# Designing an antibody Fv against the thioesterase YigI

Target, medium/long-chain acyl-CoA thioesterase YigI from Alphaproteobacteria: MSLVKHEKLSPFVEFLGVEIVHQGDDRVATLLPPQTVLQNRKGDIHGGVLATLLDTTLGMAARGGMEEQAASSTLSLTVNYLSPARGELLCNARCVRRGRSIRFVEGQVTDNRGEVVATAIATFKVFATNNKSADRPRSGLVE

Starting binder, with its heavy (HC) and light (LC) chains each numbered sequentially: VH: QVQLVQSGAEVRKPGASVKVSCKASGDNFIRYAYSWVRQAPGQGLEWMGSIIPHFGIKAYAQKFQGRVTITADESTSTAYMELSSLRSEDTAIYYCARARLSGLGMDSWGKGTLVTVSS VL: DIQMTQSPSTLSASIGDRVTITCRASEGVNDRLAWYQQKPGKAPKLLIYKASNLQSGAPSRFSGSGSGTDFTLTISSLQPDDFATYYCQQSDSYPYTFGGGTKLEIK

A model of the two together, with the target as the first chain:
């Protein structure tokens, strides 16, 4: 693993309390501490929170090995919600294919019992440093 | 309560390797990071690297890249650190420590393993 | 590497004193800062994590504050058990560097 510095998370992701556990060239791990404000009425963590956790983590993996100012934009994110999520969540992601401008990533969320509660696959458009293209990332799930 | 039991003191010659073990007692081995931190005589603390056993994620300080290998065996709840191409300046106490993944504070420490490198 | 500079390197104080130790990071580390206590011949012991959270079992006279680059460990009323060396450590960026330590001695 060669990454020396964890990236700055966006204001919304920081508001949710997402923490970076590991950020490397090909794999990223994040954590979401337990918080009652993120739960539905049954005490399960809201599916939208899981999607945000996955989108953020997979986006970091998509930018793996790129310069610090590299940007990305989510093109597609498919989440499979496998079981109710509770407690501290761990998310990990891996970039599975590195196209020139399109990155393919996959990841999963594990709950405090060790159960895989969600999986995702995604595609990201990536932009290298010093890129002045009109294809700059727009506001969305991941910047 | 978690306890981290480290293997005993080692004496090695320059150029050799050493492997130190760290057995975690207690539950939920996979939900923590296990770190190796060394302290040379009269000196401060130096982080060498970490492993998160569940994911097999490893990170090493660049200073030790190529000489240190950190591994874990989930079935025995044991983390290992191997340091190769030993030099006299590698003489130190080697600690293993467990950290919760939230915050990464090392909340449990082994007693340390003295490794002495001398000709 | 992020350099962690502790001040002072040595501090003499009396029982009952309020003690303040500082730690400065060469780059922002958010709140990913921990404080450890170490006595001679013993492993370090975690006191504070995430800059300001008191570790379970640590005495309530210890508190941490700061974010970004400037951090402080405070002992509100020094006790005999508190004479030790204190280290800060950042866990924001690899390698997870420690400060050089602050030795707290009895006056």
């Amino acid at each position: 693993m060669s990454l020396v510095k964890h990236e700055k998370l966006s204001p919304f992701v920081e508001f949710l309390g997402v923490e970076i556990v590991h950020q490397g060239d090909d794999r990223v791990a994040t954590l979401l501490p337990p918080q009652t404000v993120l739960q539905n009425r049954k005490g399960d963590i809201h599916g939208g929170v899981l999607a945000t956790l996955l989108d953020t983590t997979l986006g970091m993996a998509a930018r793996g090995g790129m310069e610090e100012q590299a940007a990305s934009s989510t093109l597609s994110l498919t989440v499979n919600y496998l079981s109710p999520a509770r407690g501290e969540l761990l998310c990990n992601a891996r970039c599975v294919r590195r196209g020139r401008s399109i990155r393919f990533v996959e990841g999963q969320v594990t709950d405090n019992r060790g159960e895989v509660v969600a999986t995702a696959i995604a595609t990201f458009k990536v932009f290298a440093t010093n890129n002045k293209s009109a294809d700059r990332p727009r506001s969305g799930l991941v910047e | 309560q978690v306890q981290l039991v480290q293997s005993g003191a080692e004496v090695r010659k320059p150029g050799a390797s050493v492997k130190v073990s760290c057995k975690a007692s207690g539950d939920n081995f996979i939900r923590y990071a296990y770190s190796w931190v060394r302290q040379a005589p009269g000196q401060g603390l130096e982080w060498m690297g970490s492993i998160i056993p569940h994911f097999g994620i490893k990170a090493y300080a660049q200073k030790f890249q190529g000489r240190v290998t950190i591994t874990a065996d989930e079935s025995t709840s044991t983390a290992y650190m191997e340091l190769s191409s030993l030099r006299s300046e590698d003489t130190a106490i080697y600690y293993c420590a467990r950290a919760r993944l939230s915050g990464l504070g090392m909340d449990s420490w082994g007693k340390g393993t003295l490794v002495t490198v001398s000709s | 590497d992020i350099q962690m500079t502790q001040s002072p390197s040595t501090l003499s104080a009396s029982i009952g004193d309020r003690v303040t130790i500082t730690c400065r990071a060469s780059e922002g580390v958010n709140d990913r800062l921990a404080w450890y206590q170490q006595k001679p011949g013993k492993a370090p012991k975690l006191l504070i994590y995430k800059a300001s959270n008191l570790q379970s079992g640590a005495p309530s006279r210890f508190s941490g504050s700061g974010s970004g680059t400037d951090f402080t460990l405070t002992i509100s009323s020094l006790q005999p058990d508190d004479f030790a060396t204190y280290y800060c450590q950042q866990s924001d960026s690899y390698p997870y560097t420690f400060g050089g330590g602050t030795k707290l001695e009895i006056k």

All structures and binding effects described here are computed, not measured.

## Step 1

Is LC E27→D/D92→N/S93→A likely to make the binder stickier toward the target?

Result: Yes, it is predicted to be stickier, and it becomes the template for further mutations. The shorter LC D27 forms a salt bridge with target K5, which glutamate only grazed. LC N92 keeps a backbone hydrogen bond to target H6, and LC A93 still rests against target K5. LC Y94 and Y96 gain contacts with target H6. The salt bridge may help, but no mutation is tested alone.

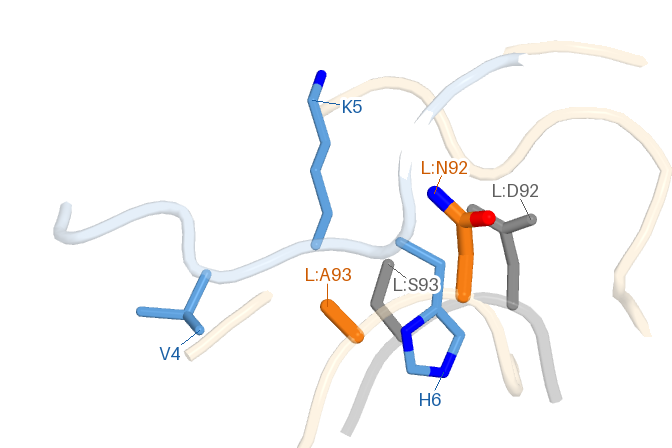
LC S93→A/D92→N beside target V4, K5 and H6, with old side chains gray, new ones orange and target residues blue. The close-ups each come from a single predicted structure, whose polar contacts are dashed; some don't hold up in repeat predictions, and the text doesn't count them.

## Step 2

Does LC R32→S/Y94→N leave predicted binding increased, decreased or unchanged?

Result: Greatly decreased, so the template stays. LC S32 loses arginine's hydrogen bond to the target I20 backbone. LC N94 gives up tyrosine's packing against target H6 and H22 and its hydrogen bond to the latter. Both replacements have less reach, but their costs cannot be separated.

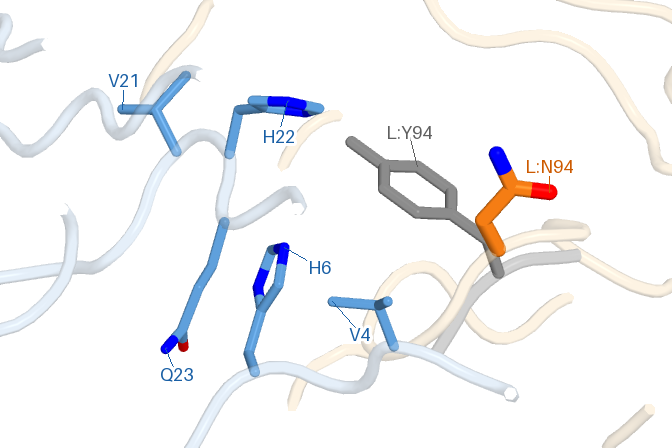
LC Y94→N near target V4, H6 and H22.

## Step 3

Is the HC R31→F/LC A93→Y variant worse at binding than the template?

Result: Yes, it is predicted to be worse and is dropped. HC F31 lies against target N112, R113 and G114, giving up a salt bridge to target E88 and a hydrogen bond to the target D111 backbone. LC Y93 still meets target K5. The lost polar bonds may matter, though tyrosine's bulk could also contribute.

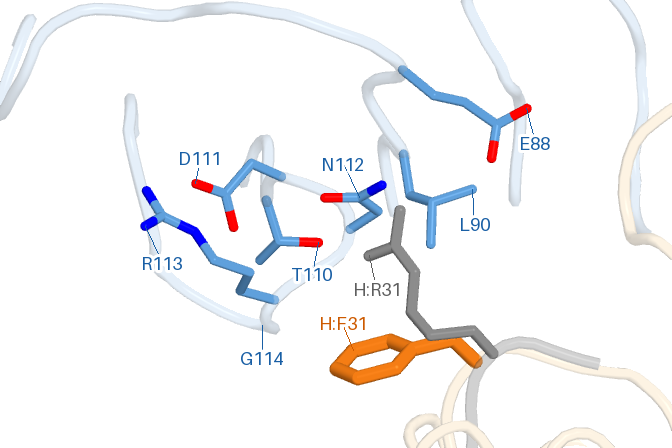
HC R31→F among target E88, L90, D111 and N112.

## Step 4

Is HC I52→T/LC K50→L/LC Y96→T predicted to improve on the template?

Result: No, it is a large setback and is discarded. The variant cannot be placed reliably on the target, so its contacts are unknown. In the template, HC I52 grazes target V21, LC Y96 hydrogen-bonds to target H6, and LC K50 forms a salt bridge with target E19 that leucine cannot make.

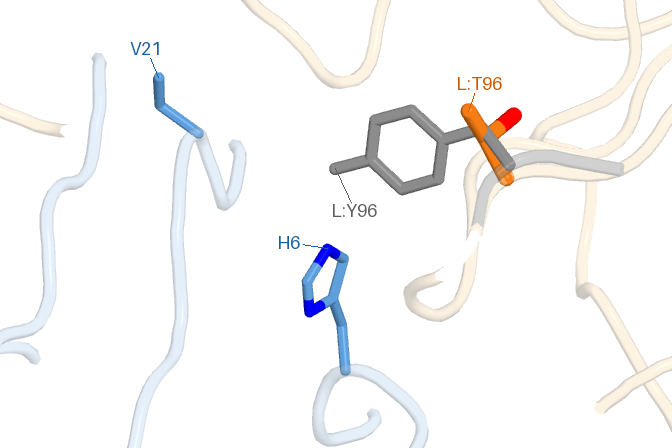
LC Y96→T near target H6 and V21, with the variant overlaid on the template's pose.

## Step 5

How would binding shift if the binder took on HC L101→I?

Result: It is predicted to weaken, so leucine stays. Isoleucine keeps the hydrophobic contacts with target V21 and L90 and adds target L31. The contacts do not explain the decline.

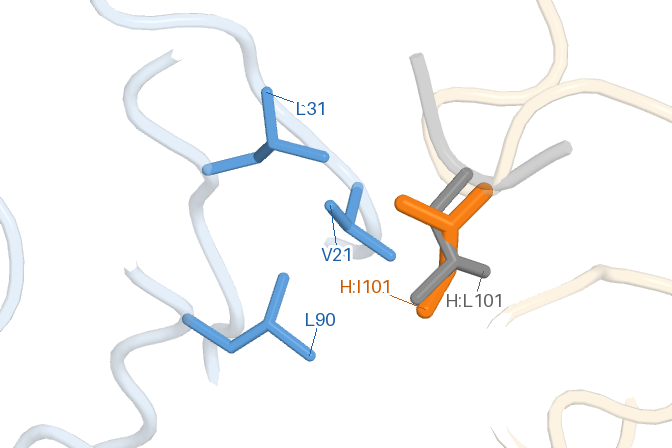
HC L101→I beside target V21, L31 and L90.

## Step 6

Is LC N92→D/Y94→S likely to make the binder stickier?

Result: No, it is predicted to be far less sticky and is dropped. LC D92 keeps the backbone bond to target H6, but LC S94 loses tyrosine's contacts with target H6 and H22. Hydrogen bonds from LC Y96 to target H6 and HC G103 to target E19 also vanish, suggesting that the pair unsettles the wider interface.

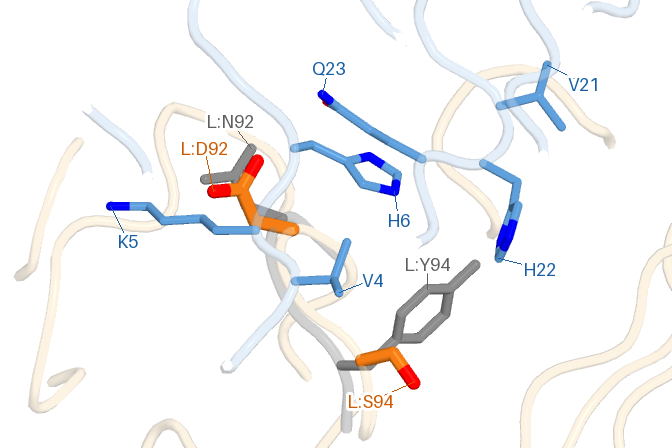
LC N92→D/Y94→S near target K5, H6 and H22.

## Step 7

Does HC S102→D/LC R32→K/LC A93→L increase predicted binding, decrease it or leave it unchanged?

Result: Binding is predicted to decrease, and the template stands. HC D102 puts a negative charge beside target E19, where serine made a hydrogen bond. LC K32 adds a hydrogen bond to target H6, and LC L93 spreads across target L3, V4 and K5. Charge repulsion is a plausible cause, though it is not isolated.

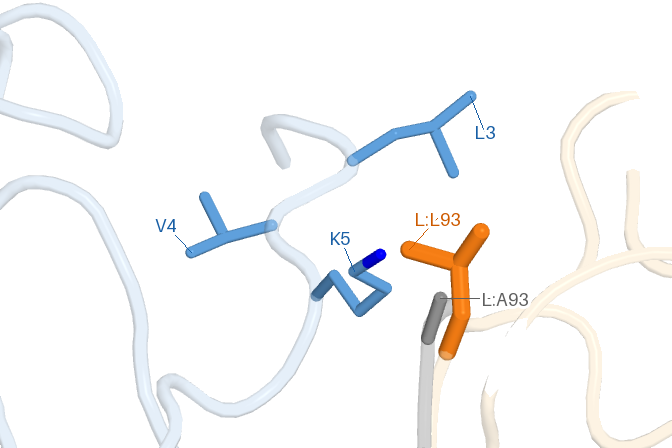
LC A93→L beside target L3, V4 and K5.

## Step 8

Is the LC G28→V/N92→L/Y96→N variant worse at binding than the template?

Result: No, it is predicted to be about equivalent and is not kept. LC V28 gains a backbone hydrogen bond to target K5, and LC L92 adds packing against target K5 and H6. LC N96 loses the hydrogen bond to target H6. Gains and losses may cancel.

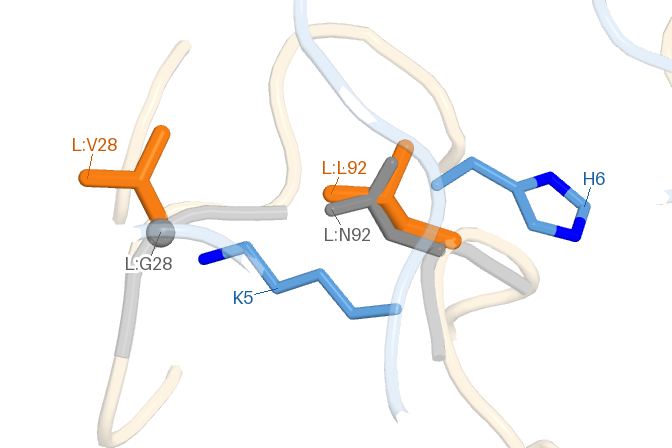
LC G28→V/N92→L beside target K5 and H6.

## Step 9

Is HC G103→V predicted to be an improvement on the template?

Result: No, it is roughly equal, and glycine stays. Target E19 loses hydrogen bonds from both this position's backbone and HC S102, while HC R31 gains one to the target E88 backbone. The lost bonds appear dispensable or compensated.

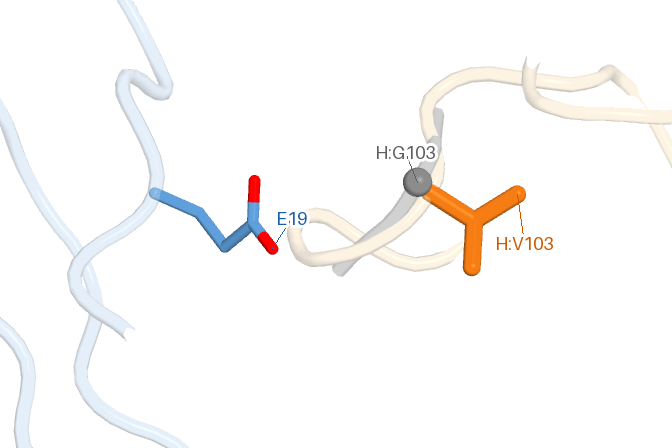
HC G103→V beside target E19.

## Step 10

How would binding shift with LC Y96→F?

Result: It is predicted to stay about level, and tyrosine remains. Phenylalanine lacks the hydroxyl and loses the hydrogen bond to target H6, suggesting that this bond contributes little.

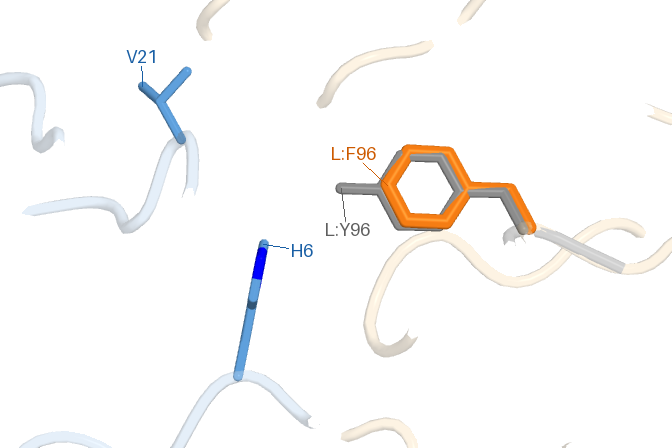
LC Y96→F near target H6 and V21.

## Step 11

Is HC H54→I/HC M106→G/LC D27→E likely to make the binder stickier?

Result: No, predicted binding is about unchanged, so the template stays. HC I54 still touches target L90 but loses histidine's packing and hydrogen bond with target T110. HC position 106 has no stable target contact either way. LC E27 keeps the salt bridge to target K5, so either acid seems to serve.

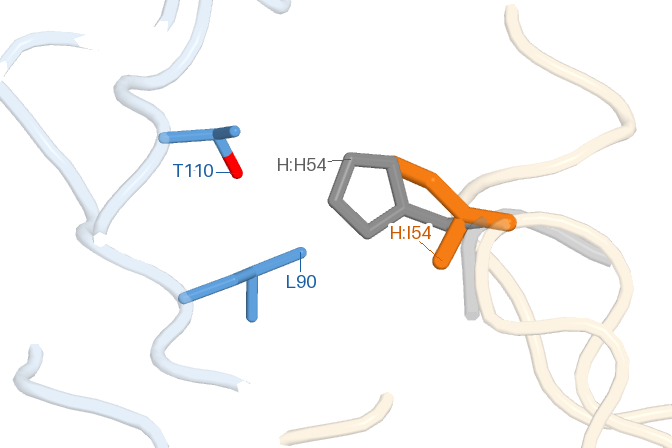
HC H54→I beside target L90 and T110.

## Step 12

Is predicted binding increased, decreased or unchanged by LC N30→Q?

Result: Increased, and this variant becomes the template. Asparagine only brushed target K8. Glutamine packs against it and hydrogen-bonds to the backbone of target H6 and E7. Its extra methylene probably brings the amide within reach of that loop.

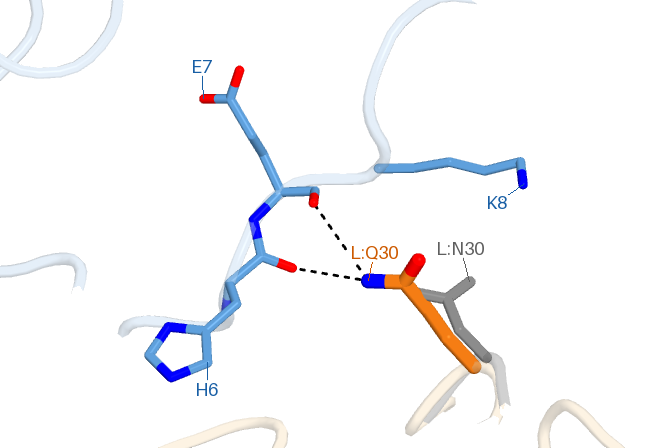
LC N30→Q beside target H6, E7 and K8.

## Step 13

Does the HC G56→D/K58→I variant bind worse than the template?

Result: No, it is modelled as about equivalent and is set aside. HC D56 only skims target R27, losing glycine's backbone hydrogen bond and forming no salt bridge despite the opposite charges. HC position 58 makes no lasting target contact before or after.

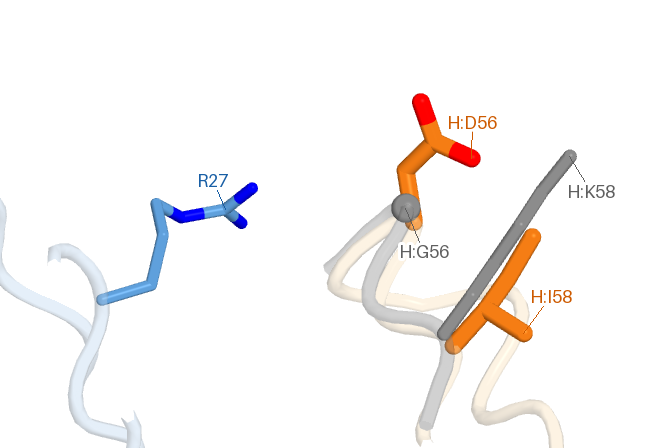
HC G56→D/K58→I near target R27.

## Step 14

Is LC Y94→D predicted to improve on the template?

Result: No, it is roughly equal, and tyrosine stays. Aspartate loses the packing against target H6 and H22 and the hydrogen bond to the latter. New packing by LC I2 on target K5 and LC N92 on target H6 may compensate. Losing this tyrosine therefore need not, by itself, explain steps 2 and 6.

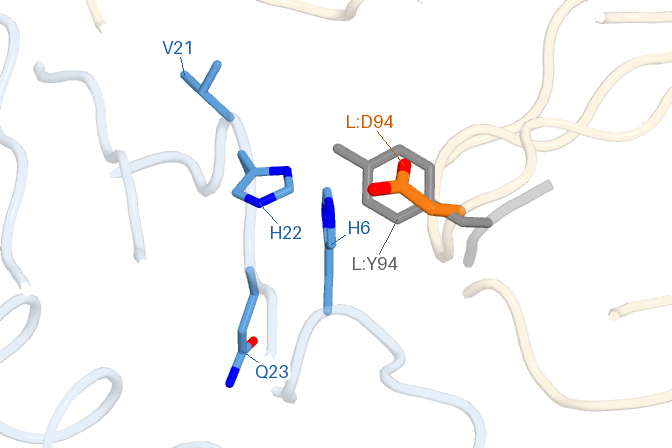
LC Y94→D near target H6, V21 and H22.

## Step 15

How would binding shift if the binder took on HC H54→I/G103→S?

Result: Little shift is expected, and the template stands. HC I54 keeps target L90 but releases target T110, while HC S103 loses the backbone bond to target E19. As in steps 9 and 11, these losses seem tolerable.

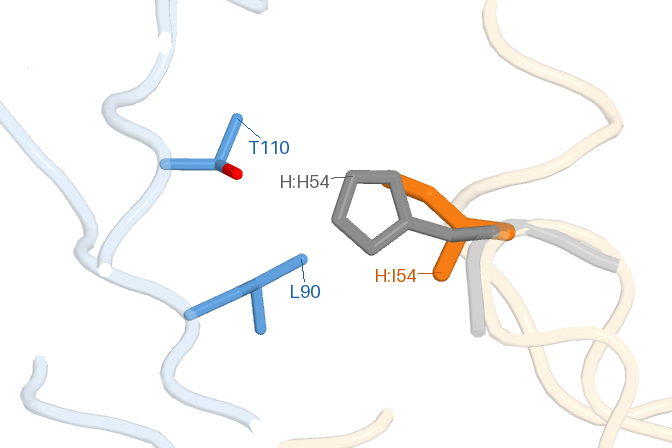
HC H54→I next to target L90 and T110.

## Step 16

Is HC L101→F/LC A93→Y likely to make the binder stickier?

Result: No, it is predicted to be less sticky and is dropped. Both rings keep the old contacts, with HC F101 adding target L31 and LC Y93 adding target L3. However, HC H54 and F55 lose hydrogen bonds to target T110 and R27, respectively. The added bulk may shift the fit.

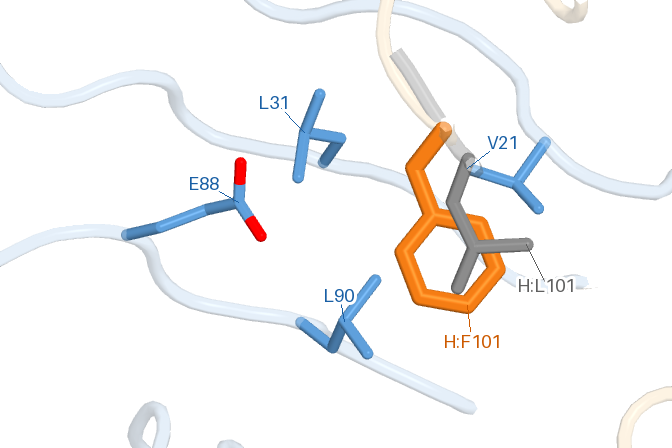
HC L101→F among target V21, L31, E88 and L90.

## Step 17

Does HC I30→V/LC R32→K leave predicted binding increased, decreased or unchanged?

Result: Increased, and both mutations are kept. LC K32 retains arginine's packing against target H6 and adds a hydrogen bond to it, while LC Y96 loses its own. Neither residue at HC position 30 steadily touches the target. Lysine seems the likelier contributor, though it is not tested alone.

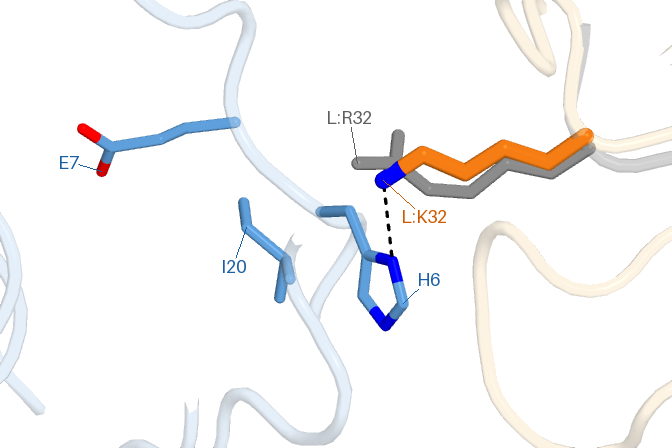
LC R32→K near target H6, E7 and I20.

## What does this target want from a binder?

The best design carries HC I30→V and LC E27→D/N30→Q/R32→K/D92→N/S93→A, and is predicted to bind far better than the start, with a confidently modelled interface.

Final sequence: VH: QVQLVQSGAEVRKPGASVKVSCKASGDNFVRYAYSWVRQAPGQGLEWMGSIIPHFGIKAYAQKFQGRVTITADESTSTAYMELSSLRSEDTAIYYCARARLSGLGMDSWGKGTLVTVSS VL: DIQMTQSPSTLSASIGDRVTITCRASDGVQDKLAWYQQKPGKAPKLLIYKASNLQSGAPSRFSGSGSGTDFTLTISSLQPDDFATYYCQQSNAYPYTFGGGTKLEIK

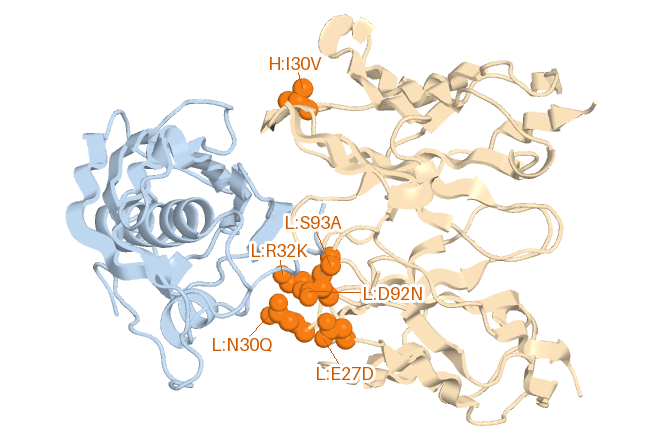
The final complex, with the target pale blue, the binder pale orange and side chains that differ from the start as orange spheres.

Along the target loop from K5 to K8, the predictions favor polar groups with suitable reach. LC Q30, bonding to the loop's backbone, is the only gain traced to a single mutation. An acid at LC 27 facing target K5, lysine at LC 32 facing target H6, and the LC N92/A93 pair have support only from combined mutations.

On the hydrophobic patch at target V21 and L90, the predictions favor leucine at HC 101, with HC F55 also covering target L90. The best design retains two positive charges, HC R31 for target E88 and LC K50 for target E19. Variants lacking either fare worse, though each carries other mutations. LC Y94 against target H22 is the cautious choice, even though aspartate is tolerated. HC 54, 56 and 103 and LC 96 can accept some substitutions without predicted gain or loss.

The predictions disfavor isoleucine at HC 101 and, less certainly, phenylalanine there, bulky residues at LC 93 and an acid at HC 102 beside target E19. Extra contacts alone do not ensure better predicted binding.